# Antibody variants against gas vesicle protein GvpG

The target is bacterial gas vesicle protein GvpG: MVIKGVIKIFETIIDYAEKEYYSTPAIQKKLMELNILYEEGKILKKEYEKTQDDLIERLLESRQKESDEQED

The starting antibody Fv, numbered sequentially along each chain: VH: EVQLVQSGAEVKKPGASVKVSCKASGYTFTSYSMHWVRQAPGQGLEWIGGINPLTGRAFYRRKFQGRVTMTADTSTSTVYMELSSLRSEDTAVYYCARIDRKYGYSLAYWGQGTLVTVSS VL: DVQVTQSPSSLSASVGDRVTITCRSSQSLVDGDGDDDLSWYLHKPGKAPQLLIYEASNRASGVPDRFSGSGSGTDFTLTISSLQPEDFATYYCQQDLPRPETFGQGTKVEIK

Co-folded model of the target and the binder:
Amino acid sequence: MVIKGVIKIFETIIDYAEKEYYSTPAIQKKLMELNILYEEGKILKKEYEKTQDDLIERLLESRQKESDEQED
Amino acid sequence: EVQLVQSGAEVKKPGASVKVSCKASGYTFTSYSMHWVRQAPGQGLEWIGGINPLTGRAFYRRKFQGRVTMTADTSTSTVYMELSSLRSEDTAVYYCARIDRKYGYSLAYWGQGTLVTVSS
Amino acid sequence: DVQVTQSPSSLSASVGDRVTITCRSSQSLVDGDGDDDLSWYLHKPGKAPQLLIYEASNRASGVPDRFSGSGSGTDFTLTISSLQPEDFATYYCQQDLPRPETFGQGTKVEIK
């Protein structure tokens, strides 16, 4: 059963997974929210795992961007 | 090369707990969920649950909820599964297994298994 | 829970035989991308399970081409086109669309 609030939360998390410009703390928060949704059984395995993969990629890019900026 | 190496066999009495380890190597430990699957003698495979080692969050099959705890130690690249209040029907070989994106998140890499025997 | 039921539970066969195992799911396994979330595993006593087929029809790396998977929705088939001595094992289908992930009861392939 899909609840409208869960749909909106998951859609917000997808936006973070698709866009690399979000801050490291913001991406980390979305990673935690995604994992709580999956723990609670509110999203399917592939929805969870694909979004997790994209958020991890955004997280690594965000950390690299922050590192590059500090070197200057 | 991905490798999953599990701790050795355990013999336990009913009511005790067991903690099985699974040490991962050959990949970025926090990038993939780790699952646990068991097989009781003469039975098929049974999924227990899994853990995201990046967040430390676990997801369990309902029948094990309250008796199983999964944890991850990123400093040693090791996941643990602890099963409490053991019964004779918990006698099984316990496997850790890692998903793989290139195989549709199927369980592509497996540990060698850990025999847990529960007997009085 | 989604049930996946294999048929037969066991079979006897000779080297060179064509072997067919079916797996039936209590609900459709088609995910949001249109893929069937059904895998096949080989399991020998004393060894870890080995992934053979993922997403119903794709062979995992290193799996011989005598293994093929087919079907969609609720009905799936694993075929071994010419059974080899190393293929005597128990085979499991597994669904991972909804949680909990569930395995079929297994099909034991034995020497005739």
């Amino acid at each position: 059963m899909v609840i409208k609030g869960v749909i909106k939360i998951f859609e917000t998390i997808i936006d973070y997974a698709e866009k690399e410009y979000y801050s490291t703390p913001a991406i980390q928060k979305k990673l935690m929210e995604l994992n709580i949704l999956y723990e609670e059984g509110k999203i399917l395995k592939k929805e969870y795992e694909k979004t997790q993969d994209d958020l991890i990629e955004r997280l690594l890019e965000s950390r690299q961007k922050e590192s590059d900026e500090q070197e200057d | 090369e991905v490798q999953l190496v599990q701790s050795g066999a355990e013999v336990k009495k009913p009511g005790a707990s067991v903690k099985v380890s699974c040490k991962a190597s050959g990949y970025t430990f926090t990038s993939y969920s780790m699952h646990w699957v068991r097989q009781a003698p003469g039975q098929g495979l049974e999924w227990i649950g899994g853990i995201n080692p990046l967040t430390g969050r676990a997801f369990y099959r309902r029948k094990f909820q309250g008796r199983v705890t999964m944890t991850a130690d990123t400093s040693t690249s090791t996941v643990y599964m602890e099963l409490s209040s053991l019964r004779s029907e918990d006698t099984a070989v316990y496997y850790c297994a890692r998903i793989d994106r290139k195989y549709g998140y199927s369980l592509a890499y497996w540990g060698q298994g850990t025999l847990v025997t529960v007997s009085s | 829970d989604v049930q996946v039921t294999q048929s037969p539970s066991s079979l006897s066969a000779s080297v060179g035989d064509r072997v067919t195992i079916t797996c039936r799911s209590s609900q459709s396994l088609v995910d949001g991308d249109g893929d069937d979330d059904l895998s096949w595993y080989l399991h020998k006593p004393g060894k870890a399970p080995q992934l053979l087929i993922y997403e119903a029809s794709n062979r995992a790396s290193g799996v011989p081409d005598r293994f093929s998977g087919s079907g969609s929705g609720t009905d799936f088939t694993l075929t071994i086109s010419s059974l080899q001595p190393e293929d005597f094992a128990t085979y499991y289908c597994q669904q991972d669309l909804p949680r909990p992930e569930t395995f079929g009861q297994g099909t034991k392939v034995e020497i005739k």

All structures and outcomes here are computed predictions, not laboratory measurements.

## Heavy-chain Y105F, light-chain R99K and E101R

Heavy-chain Y105 lies against a target helix and hydrogen-bonds to its D53. Light-chain R99 hydrogen-bonds to the target backbone at Y38 and E39, and light-chain E101 forms a salt bridge with target K45. What do these replacements do?

Result: Predicted binding is much weaker, with no reliable pose. Arginine at light-chain 101 may repel target K45, although its effect is not isolated. The starting design remains the parent sequence.

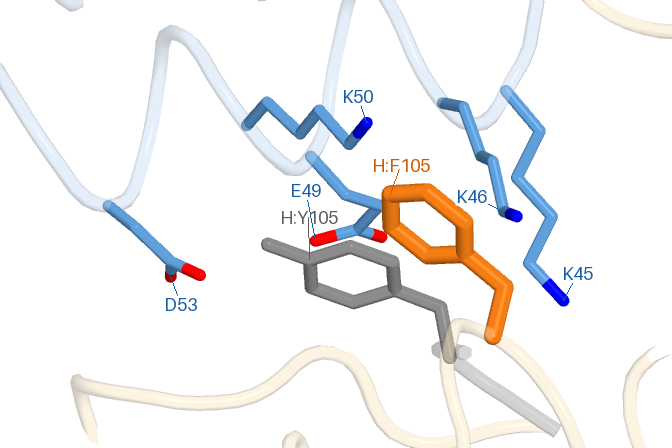
Heavy-chain Y105F overlaid on the parent pose, with the old side chain gray, the new one orange, and target K45, K46, E49, K50 and D53 blue. Each close-up shows one of several predicted models, with close polar atoms joined by dashes; the text follows the consensus of the predictions, so the two can differ.

## Heavy-chain N52A and light-chain R99L

Heavy-chain N52 hydrogen-bonds to target N35, Y48 and Q52, while light-chain R99 engages target Y38 and E39. How do two nonpolar replacements fare?

Result: The modelled interface deteriorates sharply, leaving the antibody's placement uncertain. Neither new side chain can form hydrogen bonds, which may explain the loss. Both replacements are dropped.

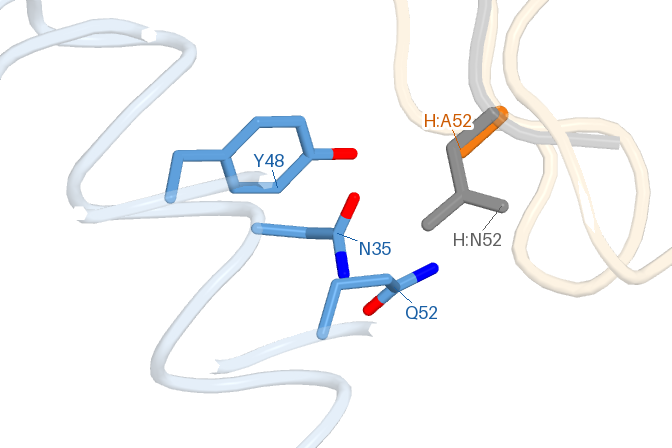
Heavy-chain N52A overlaid on the parent pose beside target N35, Y48 and Q52.

## Heavy-chain R101I, light-chain D35G and R99K

Heavy-chain R101 forms a salt bridge with target D53, light-chain D35 grazes target K46, and light-chain R99 hydrogen-bonds to the target backbone. What follows from isoleucine, glycine and lysine here?

Result: The predicted loss is large, so the parent sequence stays. Without a dependable pose, contacts cannot show which replacement is responsible.

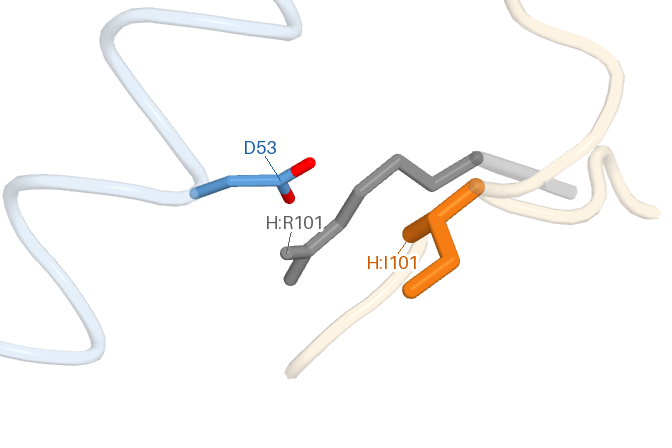
Heavy-chain R101I overlaid on the parent pose beside target D53.

## Heavy-chain A58N and I99D, light-chain R99Y

Heavy-chain A58 hardly reaches target E39, heavy-chain I99 rests against target E49, and light-chain R99 contacts target Y38 and E39. Does this variant help or hurt?

Result: It is expected to hurt greatly and is set aside. No clear pose emerges, but placing aspartate near target E49 plausibly causes repulsion.

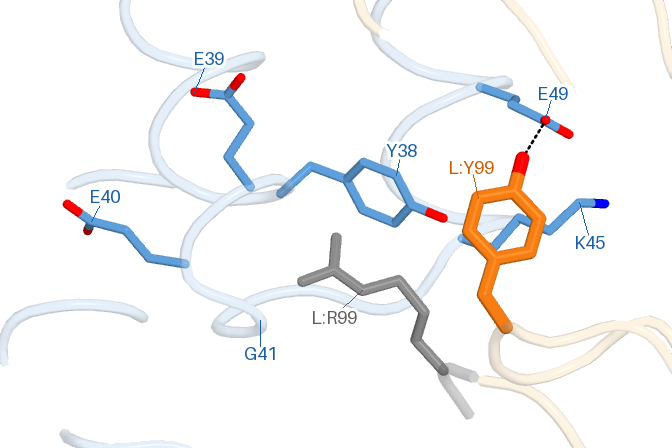
Light-chain R99Y with target Y38, E39, E40 and G41.

## Heavy-chain S33N and light-chain P98V

Heavy-chain S33 hydrogen-bonds to target E49, and light-chain P98 brushes target L44. How do asparagine and valine compare?

Result: Predicted binding is stronger, and this variant becomes the parent sequence. Heavy-chain N33 hydrogen-bonds to target Y48, E49 and Q52, while light-chain V98 still only skims target L44. Light-chain R99 also settles against target E39. The longer reach of asparagine's amide may contribute, though the replacements were made together.

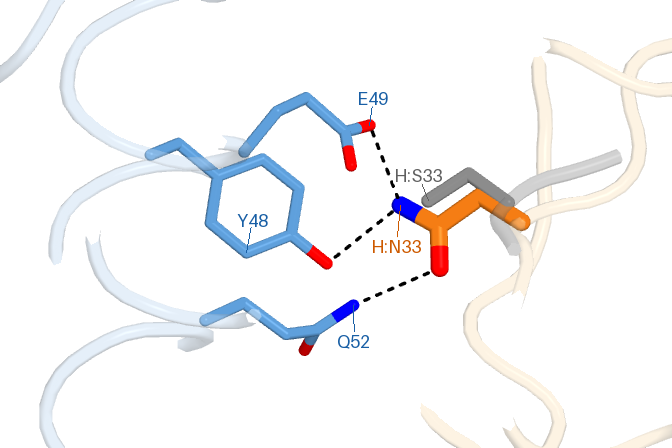
Heavy-chain S33N with target Y48, E49 and Q52.

## Heavy-chain S31E and light-chain E101S

Heavy-chain S31 lightly touches target D53 and I56, while light-chain E101 pairs with target K45. What happens when one site gains a glutamate and the other loses one?

Result: A large predicted loss leaves the parent sequence in place. Heavy-chain E31 merely grazes target I56, and light-chain S101 makes no lasting contact. The likeliest cause is the lost salt bridge, which short, neutral serine cannot supply.

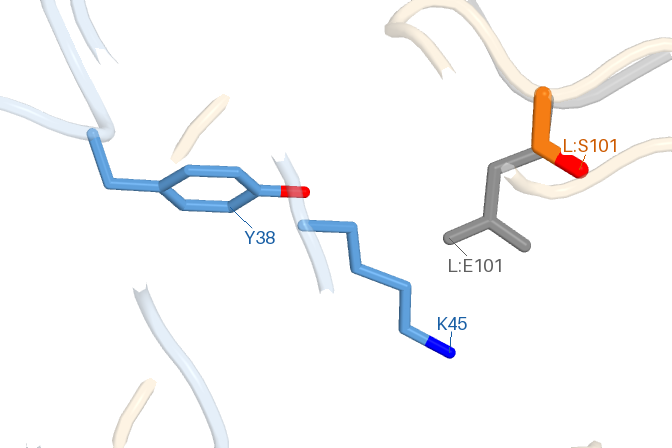
Light-chain E101S with target Y38 and K45.

## Heavy-chain N52Y and R57K, light-chain E55Y

Heavy-chain N52 hydrogen-bonds to target N35, Y48 and Q52. Heavy-chain R57 and light-chain E55 form salt bridges with target E39 and K46, respectively. How does this combination fare?

Result: Predicted binding is far weaker, with no trustworthy pose, and the variant is dropped. Tyrosine may crowd the heavy-chain site, and on the light chain it removes a charge that complements target K46.

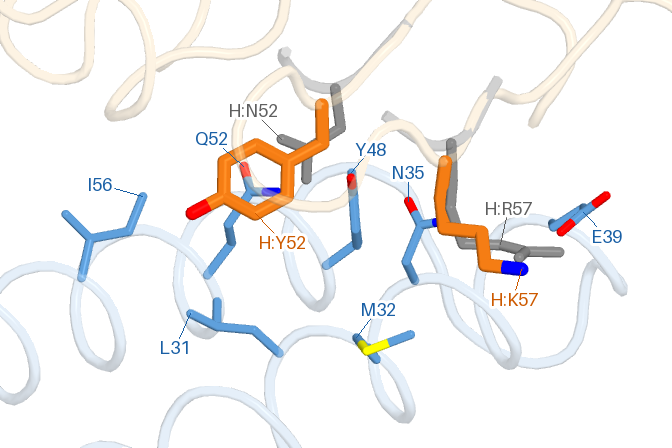
Heavy-chain N52Y and R57K with target M32, N35, E39, Y48 and Q52.

## Heavy-chain L54M and R57N, light-chain L97V

Heavy-chain L54 contacts target L31 and I56. Heavy-chain R57 lies along target M32 and N35 and pairs with target E39. Light-chain L97 skims target L44 and K45. What does replacing all three do?

Result: The modelled interface deteriorates, so the parent sequence stays. Heavy-chain M54 reaches target I56, L59 and L60, and light-chain V97 gains a backbone hydrogen bond to target K45. However, heavy-chain N57 retains only target N35, and nearby hydrogen bonds disappear, perhaps outweighing the additions.

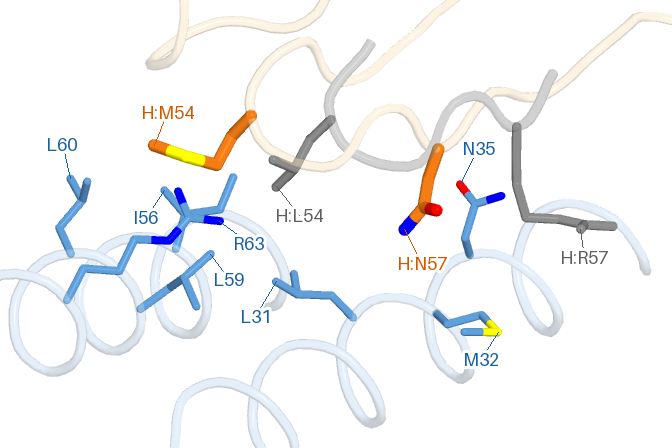
Heavy-chain R57N and L54M with target L31, M32, N35, I56, L59 and L60.

## Light-chain R99P and E101S

Light-chain R99 holds target Y38 and E39, and light-chain E101 pairs with target K45. What if both become uncharged?

Result: The pair is expected to hurt badly and is not kept. The pose is unresolved, but losing an acidic partner for target K45 is again a plausible cause.

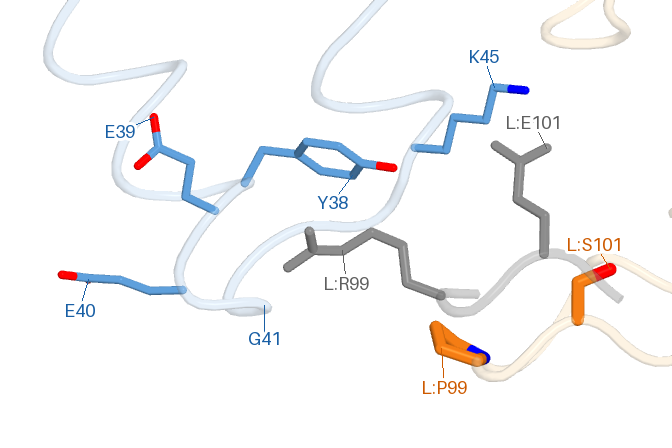
Light-chain R99P and E101S overlaid on the parent pose beside target Y38, E39 and K45.

## Heavy-chain N33D and R57L, light-chain L97A

Heavy-chain N33 hydrogen-bonds to target Y48, E49 and Q52, and heavy-chain R57 contacts target M32, N35 and E39. Light-chain L97 grazes target L44 and K45. How do aspartate, leucine and alanine compare?

Result: Predicted binding is much weaker, and the parent sequence stands. Heavy-chain D33 keeps the bond to target Q52 but sits near the like-charged target E49. Heavy-chain L57 meets target L31 and N35, and light-chain A97 makes a backbone hydrogen bond to target K45. The pose shifts, making the cause hard to assign.

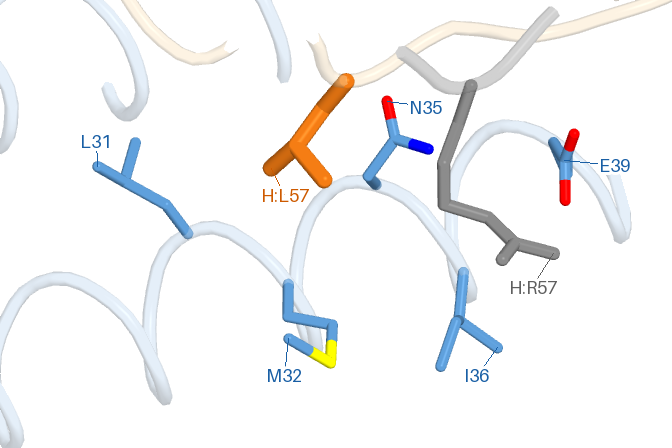
Heavy-chain R57L with target L31, M32, N35 and E39.

## Heavy-chain A58R and light-chain R99P

Heavy-chain A58 scarcely contacts target E39, while light-chain R99 hydrogen-bonds to the backbone of target Y38 and E39. What do arginine and proline bring?

Result: Predicted binding is essentially unchanged, and neither is kept. Light-chain P99 rests on target Y38 and G41, and the heavy-chain R58 backbone bonds to target N35. Arginine at light-chain 99 therefore seems dispensable in this setting.

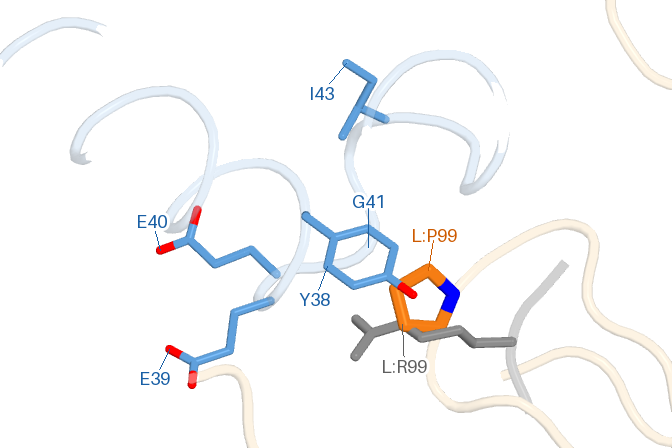
Light-chain R99P with target Y38, E39 and G41.

## Heavy-chain L54M and I99H

Heavy-chain L54 sits against target L31 and I56, and heavy-chain I99 against target E49. Do methionine and histidine help or hurt?

Result: The variant gives a predicted loss and is dropped. Heavy-chain M54 adds target L59, but heavy-chain H99 hardly reaches target E49, and neighbouring hydrogen bonds to target N35, Y48 and E49 vanish. Histidine's ring may fit less well than isoleucine.

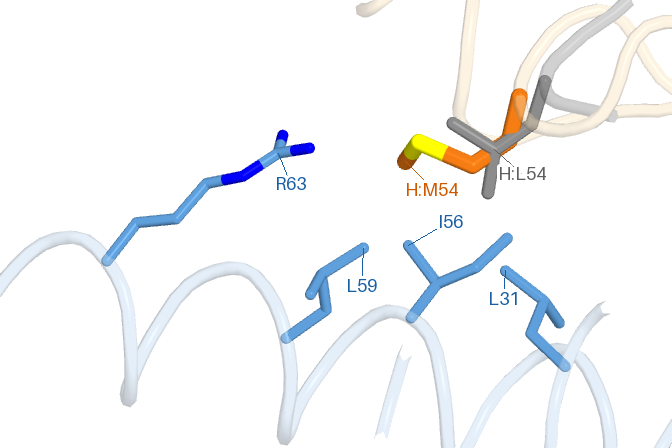
Heavy-chain L54M with target L31, I56, L59 and R63.

## Heavy-chain N33D, R57L and G104S

Heavy-chain N33 bonds to target Y48, E49 and Q52, heavy-chain R57 contacts target M32, N35 and E39, and heavy-chain G104 brushes target K46. What does this combination do?

Result: The modelled interface improves, giving a new parent sequence. Heavy-chain L57 lies against target L31, M32 and N35, a partly hydrophobic patch. Heavy-chain D33 bonds to target Q52 but remains near target E49, and heavy-chain S104 only grazes target K46. The same N33D and R57L accompanied a large predicted loss with light-chain L97A, so the third replacement appears decisive. The contacts do not explain why.

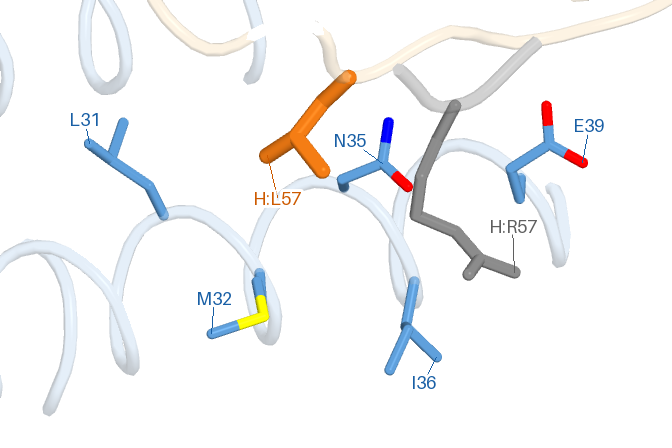
Heavy-chain R57L with target L31, M32, N35 and E39.

## Heavy-chain L54E and light-chain R99S

Heavy-chain L54 now rests on target I56, and light-chain R99 contacts target Y38 and E39. How do glutamate and serine fare?

Result: There is a predicted gain, and both enter the parent sequence. Heavy-chain E54 keeps target I56 and adds a salt bridge to target R63. Light-chain S99 retains target Y38, while light-chain V98 settles onto target L44. Either the new charge pair or the smaller side chain could be responsible.

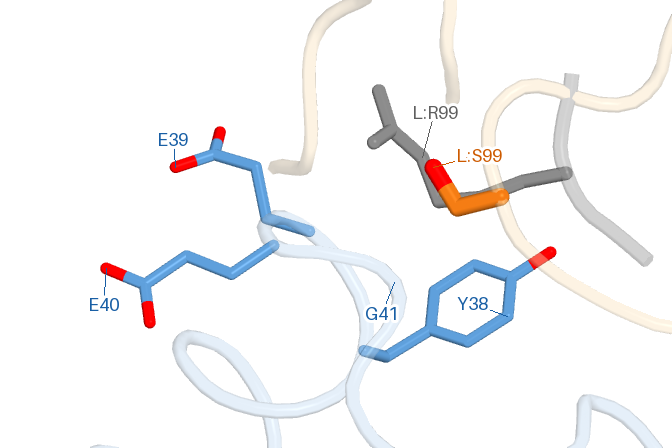
Light-chain R99S with target Y38, E39, E40 and G41.

## Heavy-chain E54Q and R101E

Heavy-chain E54 and R101 form salt bridges with target R63 and D53, respectively. What follows from neutralizing one and reversing the other?

Result: Predicted binding stays about level, and the parent sequence is retained. Heavy-chain Q54 still touches target I56, while heavy-chain E101 has no stable contact. Both salt bridges are gone, suggesting that neither is essential here.

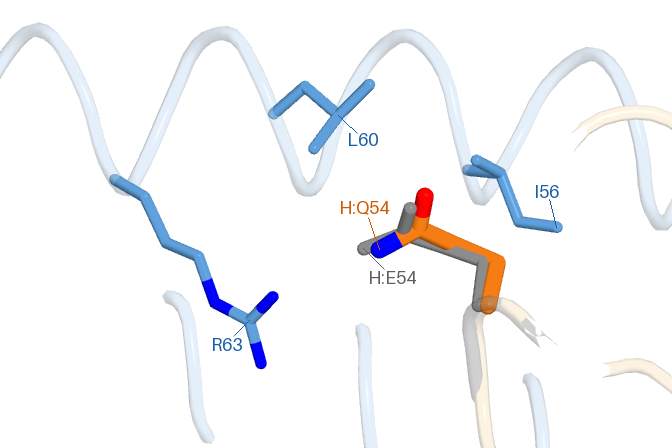
Heavy-chain E54Q with target I56, L60 and R63.

## Light-chain D96Y and E101W

Light-chain D96 and E101 both form salt bridges with target K45. What happens with aromatic replacements?

Result: The modelled interface deteriorates severely, with no reliable pose, and the variant is discarded. Bulky neutral rings probably crowd the target lysine while depriving it of countercharges.

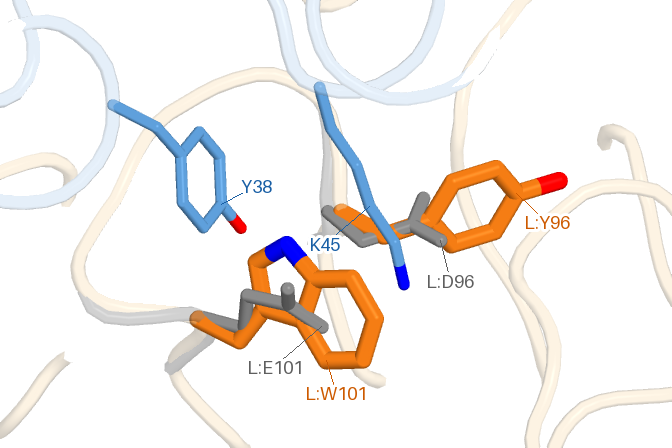
Light-chain E101W and D96Y overlaid on the parent pose beside target Y38 and K45.

## What GvpG wants from a binder

The best design carries heavy-chain S33D (by way of asparagine), L54E, R57L and G104S, with light-chain P98V and R99S. Its predicted binding is much stronger than that of the starting design.

Its sequence: VH: EVQLVQSGAEVKKPGASVKVSCKASGYTFTSYDMHWVRQAPGQGLEWIGGINPETGLAFYRRKFQGRVTMTADTSTSTVYMELSSLRSEDTAVYYCARIDRKYSYSLAYWGQGTLVTVSS VL: DVQVTQSPSSLSASVGDRVTITCRSSQSLVDGDGDDDLSWYLHKPGKAPQLLIYEASNRASGVPDRFSGSGSGTDFTLTISSLQPEDFATYYCQQDLVSPETFGQGTKVEIK

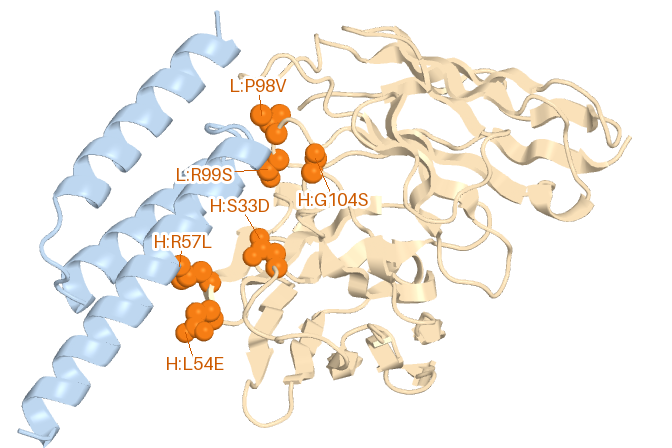
The final complex, with the target pale blue, the antibody pale orange and side chains that differ from the start as orange spheres.

The predictions favor acidic side chains facing the target's lysines, most clearly light-chain D96 and E101 at target K45. Light-chain D31, D35 and E55 likewise meet target K46, and light-chain D33 meets target K50.

The favored design also places heavy-chain L57 on target L31 and M32, light-chain L97 and V98 on target L44, and aromatic heavy-chain F59 and Y105 along the target helices. Compact polar residues at heavy-chain 33 and 52 meet target Q52. A small residue can serve at light-chain 99 beside target Y38, and the charges at heavy-chain 54 and 101 appear optional.

The predictions argue against removing the acids around target K45, replacing heavy-chain N52 with alanine or tyrosine, making heavy-chain I99 polar, or shortening light-chain L97. Each caution is an inference from replacements made in combination.